# Mutating a minibinder against a Bacillus Tox-REase-7 protein

An isoleucine on a strand of the target lies among aromatic rings and acidic side chains, and both helices of a 64-residue minibinder rest against it. The target is a Tox-REase-7 domain-containing protein from Bacillus, possibly just one domain of it.

Target sequence: MKKEENDKEVKRLTRERNKLANKLDTKDVISDRYDLEVPKEYERKIDNSKYFSHDKGDFGEEVTKILARQNNLGKDVSDLFQVGRNGIDAAFLSEGPPPKLTIIESKASDSASFSYSDKQKKGGNAYFQDMVKSKDSRYASFRGNLAELRKKNPGLQFDFIRVETDIKITDIGFGVDELQVKNWKKID

Starting binder: MRDRFDSFADYQAYSYRYLVAGPDRGSPRWRRKARELRAVIEAYRRRNPDLPADERRLLEEALA

Predicted starting complex, target first:
Amino acid sequence: MKKEENDKEVKRLTRERNKLANKLDTKDVISDRYDLEVPKEYERKIDNSKYFSHDKGDFGEEVTKILARQNNLGKDVSDLFQVGRNGIDAAFLSEGPPPKLTIIESKASDSASFSYSDKQKKGGNAYFQDMVKSKDSRYASFRGNLAELRKKNPGLQFDFIRVETDIKITDIGFGVDELQVKNWKKID
Amino acid sequence: MRDRFDSFADYQAYSYRYLVAGPDRGSPRWRRKARELRAVIEAYRRRNPDLPADERRLLEEALA
Repeated sequence: MKKEENDKEVKRLTRERNKLANKLDTKDVISDRYDLEVPKEYERKIDNSKYFSHDKGDFGEEVTKILARQNNLGKDVSDLFQVGRNGIDAAFLSEGPPPKLTIIESKASDSASFSYSDKQKKGGNAYFQDMVKSKDSRYASFRGNLAELRKKNPGLQFDFIRVETDIKITDIGFGVDELQVKNWKKID
Repeated sequence: MRDRFDSFADYQAYSYRYLVAGPDRGSPRWRRKARELRAVIEAYRRRNPDLPADERRLLEEALA
């Protein structure tokens, strides 16, 4: 009993220290800075679906939301940044201080092979700024929502990560084979 | 790669063949995933003896 409590506290402190190191480091794979135990155990039953590539993407987004909750990334504000198929996969707001918006590209695969668009390969900040600077009217709501969020959250910081979910096929549906978190910097 | 399947059996069968015959088929990771999926398919067949004949055939052919 005492060993389990000490082990849990050591794990918590280690995660807090690793999160601080992330602010100072552009390391690509940053999985060791996150608690992945709960999202790795997620399993989804597949029923009534005939379009399993869509179901893979939905599964990856579900895993990403569980990861965000387990790691206290804050309120799910993803809806503020959706622009049809060109928006942000997930966004979470922590109140701080300082407040932080974590912007996430979620990728799912059952073959351990993850594809990124040319725009996504520029890095999360560049990808996001292209949307902010776009004069296309489809992004007007996106820009307005961002402006309101900045107004309500002075000193808002931004973090850009990628969540790569490798799916295993189980006898009832999808489970997690491996889960990685990566810094969303330029992808070669 | 296919992105539409008529049943879970169809998806399992296709996914197994892709791991066995696809572009990274020699890698230790794809070999492990293929072994694990084969075991899943064999267990699925045992637990679902009343599968439609076309679904049973798809799984049998994939494992052949």

Every structure and binding effect described here is computed, not measured. Each variant mutates the binder and is compared with the reference, the best design so far.

## W30Y

Binder Trp30, in helix 2, lies against target Ser111 and hydrogen-bonds to its backbone. Can tyrosine take its place?

The modelled interface is about as good as before, and the starting design remains the reference. Tyr30 keeps the hydrogen bond but not the packing, the binder shifts, and its Lys33 loses a bond to the backbone of target Asp110. Another aromatic hydrogen-bond donor seems to suffice.

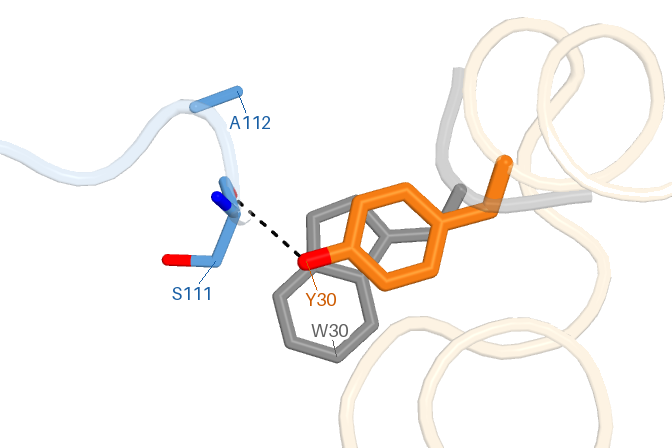
W30Y beside target Ser111 and Ala112, with the old side chain gray, the new one orange and target residues blue. Dashes in these pictures mark polar contacts in a single prediction; the text counts only contacts that most of the models share.

## Y44K

Binder Tyr44, in helix 2, only grazes target Asp171. What happens with a lysine near that acid?

Predicted affinity decreases sharply. No reliable pose emerges, and so faint an original contact does not explain why. The ring may support the binder's own fold.

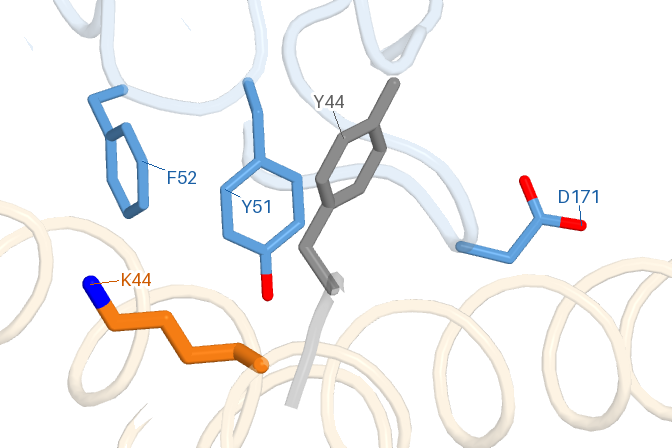
Y44K with target Tyr51, Phe52 and Asp171.

## S7M

Binder Ser7, in the loop before helix 1, brushes target Phe52. How does a longer, hydrophobic methionine fare?

It is expected to hurt, and the binder's placement becomes uncertain. Serines often cap the start of a helix, a role methionine would fill poorly, though the contacts cannot confirm this.

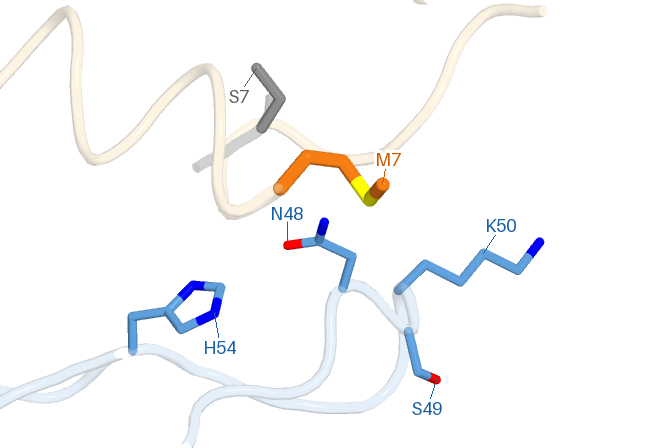
S7M with target Asn48, Ser49, Lys50 and His54.

## F8W

Binder Phe8, in helix 1, nestles against target Phe52, Ile169, Ile172 and Gly173. What does a larger ring do here?

Predicted affinity is essentially unchanged, so the reference stands. Trp8 gives up Ile172, reaches Phe174 and keeps the other contacts. This patch apparently accommodates either aromatic side chain.

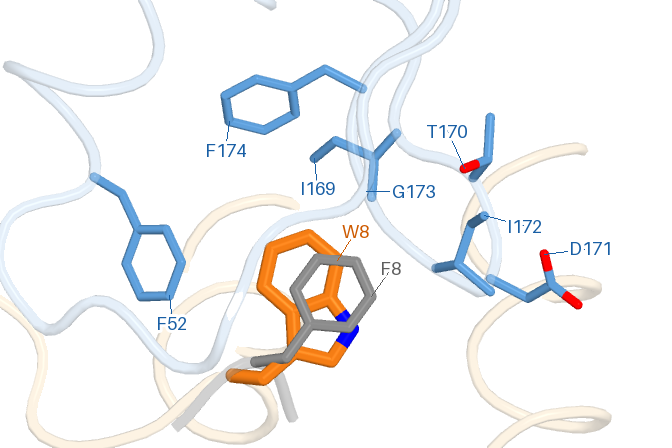
F8W with target Phe52 and the stretch from Ile169 to Phe174.

## Y11V

Binder Tyr11, in helix 1, presses on target Phe52, Ile169 and Phe174 and hydrogen-bonds to Asp110. Can valine serve instead?

The modelled interface deteriorates badly, leaving no dependable pose. Valine is probably too short to fill the space, and it has no hydroxyl for Asp110.

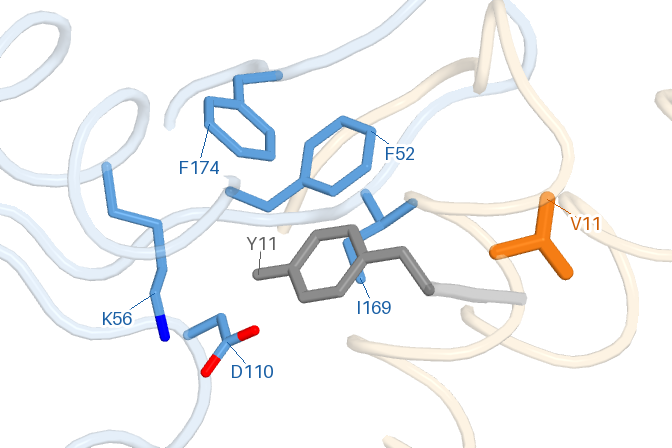
Y11V, overlaid on the reference pose, with target Phe52, Asp110, Ile169 and Phe174.

## Q12W

Binder Gln12, in helix 1, makes glancing contact with target Ile169 and Thr170. What follows from putting tryptophan there?

A large decrease in predicted affinity follows. With no trustworthy pose to inspect, one plausible cause is that the bulky ring crowds this stretch of the target.

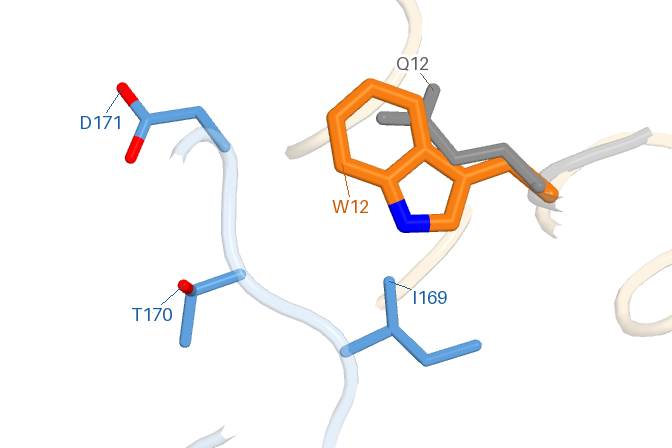
Q12W, overlaid on the reference pose, with target Ile169, Thr170 and Asp171.

## E36L

Binder Glu36, in helix 2, sits close to target Asp177, which is also negative. What is the effect of an uncharged leucine?

The mutation is expected to hurt greatly, and the complex has no well-defined arrangement. Removing a repulsion cannot account for that. Glu36 may help position the binder's Arg32 and Lys33, both of which pair with Asp177.

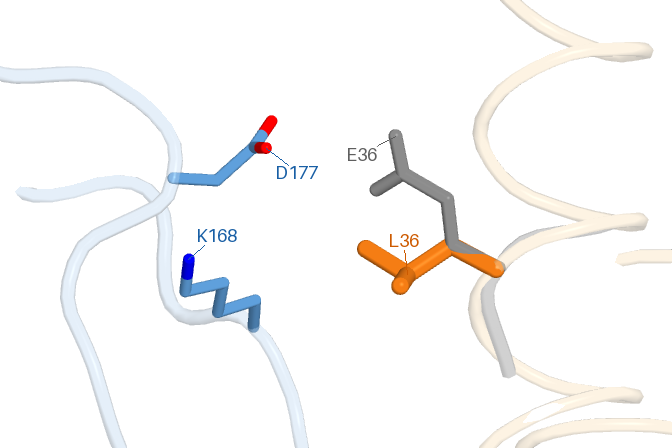
E36L, overlaid on the reference pose, with target Lys168 and Asp177.

## Y11M

Binder Tyr11 spans the target's Phe52, Ile169 and Phe174 and bonds to Asp110. Can a long, flexible methionine do that job?

Predicted affinity decreases steeply, with no convincing pose. As with valine, hydrophobicity alone seems insufficient without the flat ring and its hydroxyl.

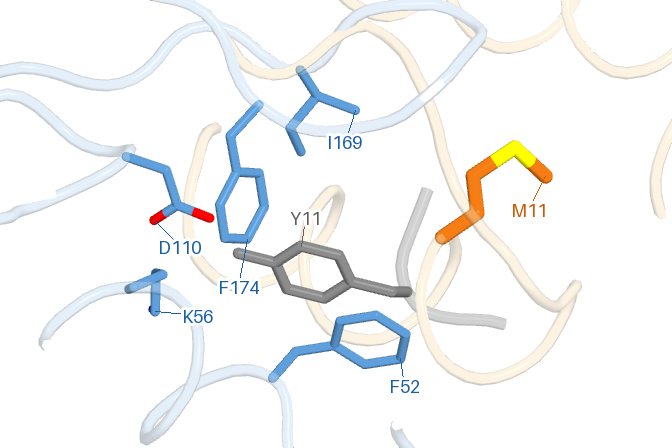
Y11M, overlaid on the reference pose, with target Phe52, Asp110, Ile169 and Phe174.

## F8L

Binder Phe8 covers target Phe52, Ile169, Ile172 and Gly173. How does leucine compare?

The modelled interface deteriorates, and the binder's position is no longer clear. Since tryptophan is tolerated, the patch probably needs a broad aromatic face that leucine lacks.

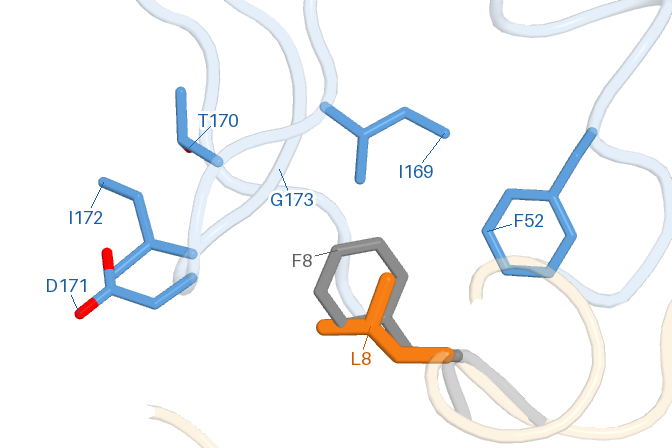
F8L, overlaid on the reference pose, with target Phe52 and Ile169 through Gly173.

## Y11Q

The hydroxyl of binder Tyr11 meets target Asp110, while its ring lies on Phe52, Ile169 and Phe174. What about glutamine, which can also donate a hydrogen bond?

This mutation is expected to hurt severely and yields no reliable pose. The valine, methionine and glutamine variants together suggest a need for the ring, perhaps along with its hydroxyl; none separates the two.

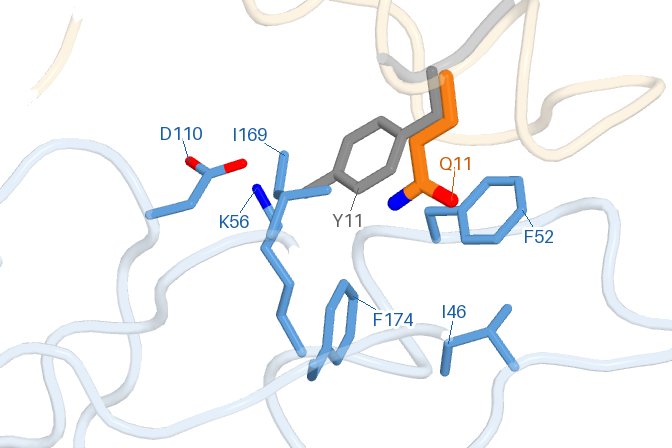
Y11Q, overlaid on the reference pose, with target Phe52, Asp110, Ile169 and Phe174.

## R47Q

Binder Arg47, in helix 2, leans on target Asp171 and forms a salt bridge with it. Is glutamine interchangeable with it?

There is a large decrease in predicted affinity, and the docking becomes uncertain. Shorter and neutral, glutamine likely cannot hold this acidic loop as arginine does.

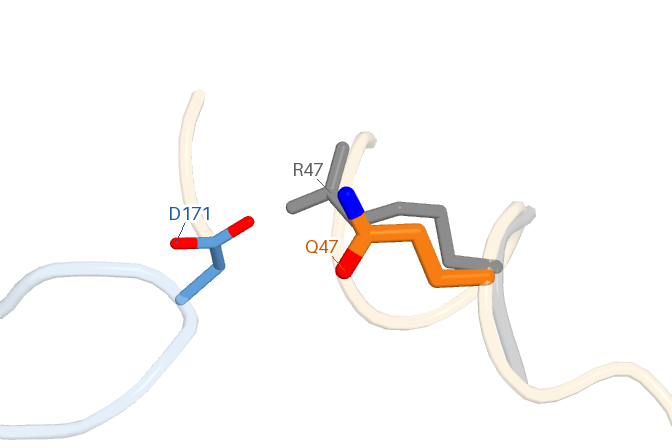
R47Q, overlaid on the reference pose, with target Asp171.

## V40A

Binder Val40, in helix 2, rests on target Thr170 and Asp171. What comes of trimming it to alanine?

The modelled interface improves greatly, and this variant becomes the reference. Ala40 touches the same residues, but the binder shifts. Its Gln12 now hydrogen-bonds to the backbone of target Thr170, and its Ala43 and Tyr44 settle against Asp171. Binder Lys33 loses its bonds to the backbones of target Asp110 and Ile167.

The smaller side chain probably lets the helix sit closer to the loop, so that the gain comes through its neighbors. Alanine also suits a helix better than valine does.

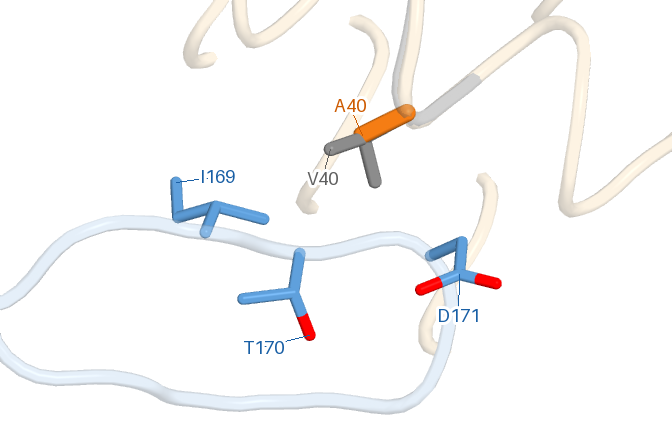
V40A, with the old binder overlaid on the new pose, beside target Ile169, Thr170 and Asp171.

## W30Q

In the V40A reference, binder Trp30 lies against target Ser111. How does glutamine perform there?

Predicted affinity decreases heavily, and no dependable pose is found. Tyrosine is tolerated in the starting design, so an aromatic ring may be what counts, whether for the interface or for the binder's fold.

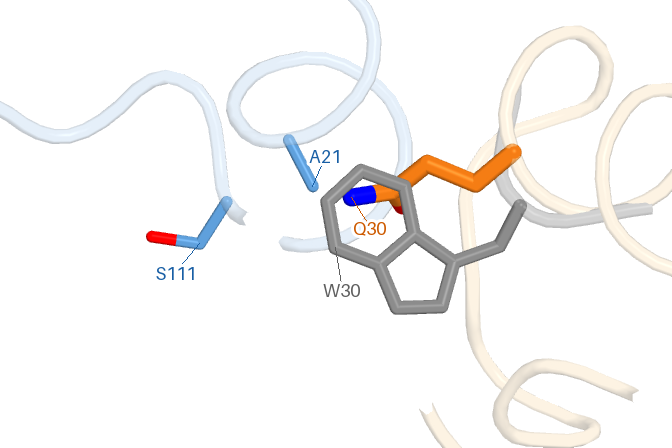
W30Q, overlaid on the reference pose, with target Ala21 and Ser111.

## S15M

Binder Ser15, in helix 1, only just reaches target Ile169. What does methionine do in this position?

The modelled interface improves, making V40A+S15M the reference. Met15 packs against target Ile169 and Asp110, probably filling space that serine leaves empty. Binder Trp30 and Lys33 regain hydrogen bonds to the backbones of target Ser111 and Ile167, respectively, while Ala40 loses contact with Asp171.

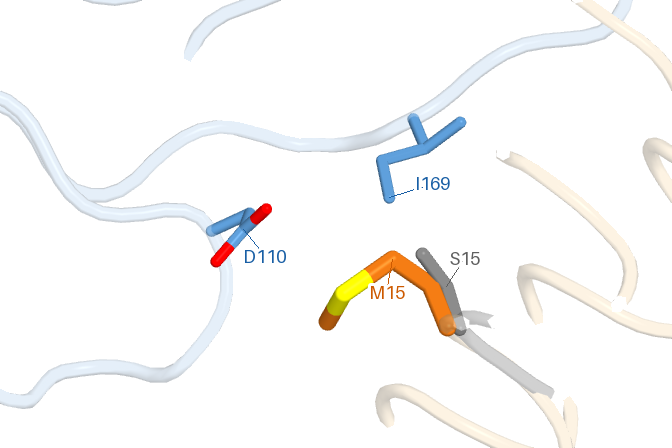
S15M with target Asp110 and Ile169.

## L37P

Binder Leu37, within helix 2, bears on target Ile169. How does the design respond to proline?

The mutation is expected to hurt greatly, with no credible pose remaining. Proline lacks the backbone hydrogen that a helix needs, so it probably distorts helix 2 as well as removing leucine's packing.

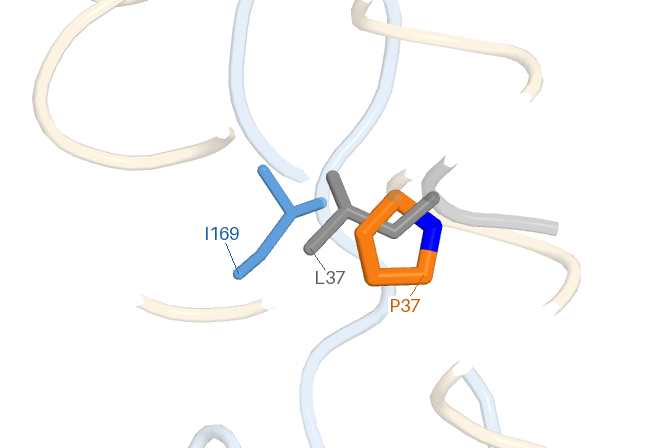
L37P, overlaid on the reference pose, with target Ile169.

## S27R

Binder Ser27, in the loop before helix 2, has no consistent contact with the target. What changes with a long arginine?

Predicted affinity decreases. Arg27 merely skims target Asn22. Binder Ala40 regains Asp171, but Phe5, Trp30 and Lys33 lose hydrogen bonds to the backbones of target Lys50, Ser111 and Ile167, respectively. The mutation may disturb the start of helix 2 while adding little itself.

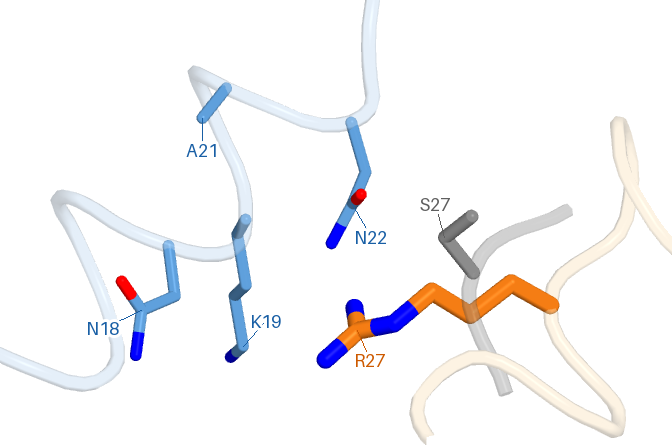
S27R with target Asn18, Lys19, Ala21 and Asn22.

## R47F

In the current reference, binder Arg47 hydrogen-bonds to the backbone of target Asp171. How does phenylalanine fare?

The modelled interface deteriorates sharply, and the binder cannot be placed reliably. Phenylalanine's side chain donates no hydrogen bond. Taken with the glutamine variant, this suggests that the loop prefers a long, positively charged donor.

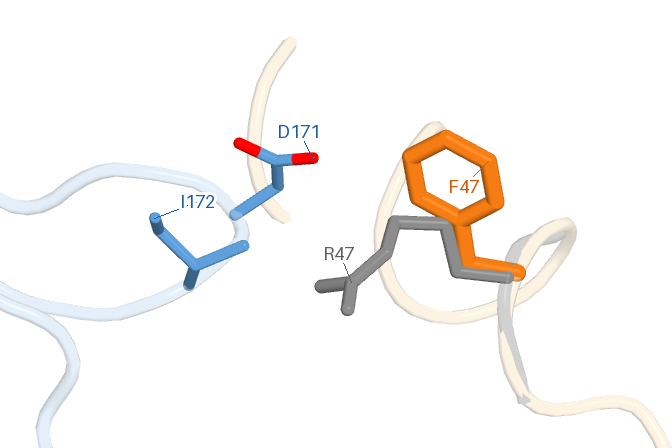
R47F, overlaid on the reference pose, with target Asp171 and Ile172.

## The final design

The best design is V40A+S15M. Its modelled interface is well defined and much improved over the start.

Final binder: MRDRFDSFADYQAYMYRYLVAGPDRGSPRWRRKARELRAAIEAYRRRNPDLPADERRLLEEALA

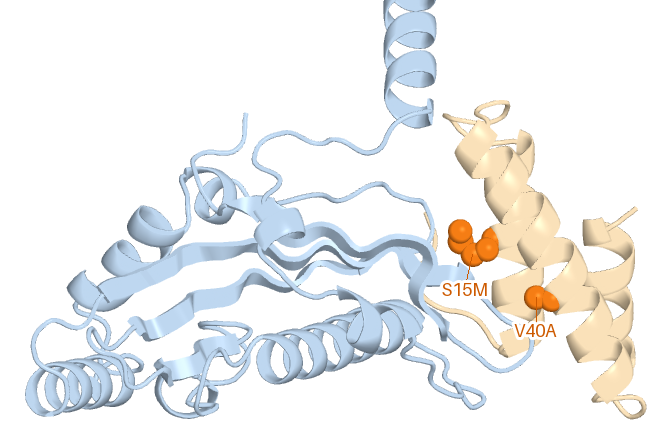
The final complex, with the target pale blue, the binder pale orange and the V40A+S15M side chains as orange spheres.

## What this target wants from a binder

The predictions favor a hydrophobic core over the target's Phe52, Ile169 and Phe174. On the binder, that means phenylalanine or tryptophan at position 8, tyrosine at 11 to reach Asp110 as well, methionine at 15 and leucine at 37. The binder's N-terminal loop adds backbone hydrogen bonds to target Lys50 and Phe52.

Facing the target's Thr170 and Asp171, they favor a small alanine at binder position 40, flanked by Gln12, Ala43, Tyr44 and Arg47. Target Ser111 suits an aromatic hydrogen-bond donor at position 30. Binder Arg29, Arg32 and Lys33 pair with target Asp177, and Lys33 also with Asp166, although no variant tests these basic residues.

The predictions disfavor non-aromatic replacements at binder positions 8, 11 and 30, tryptophan at 12, proline within helix 2, and neutral substitutes for Arg47. They also favor keeping the binder's Ser7, Ser27, Glu36 and Tyr44: a residue with little contact, or even an apparent charge clash, is not necessarily free to change.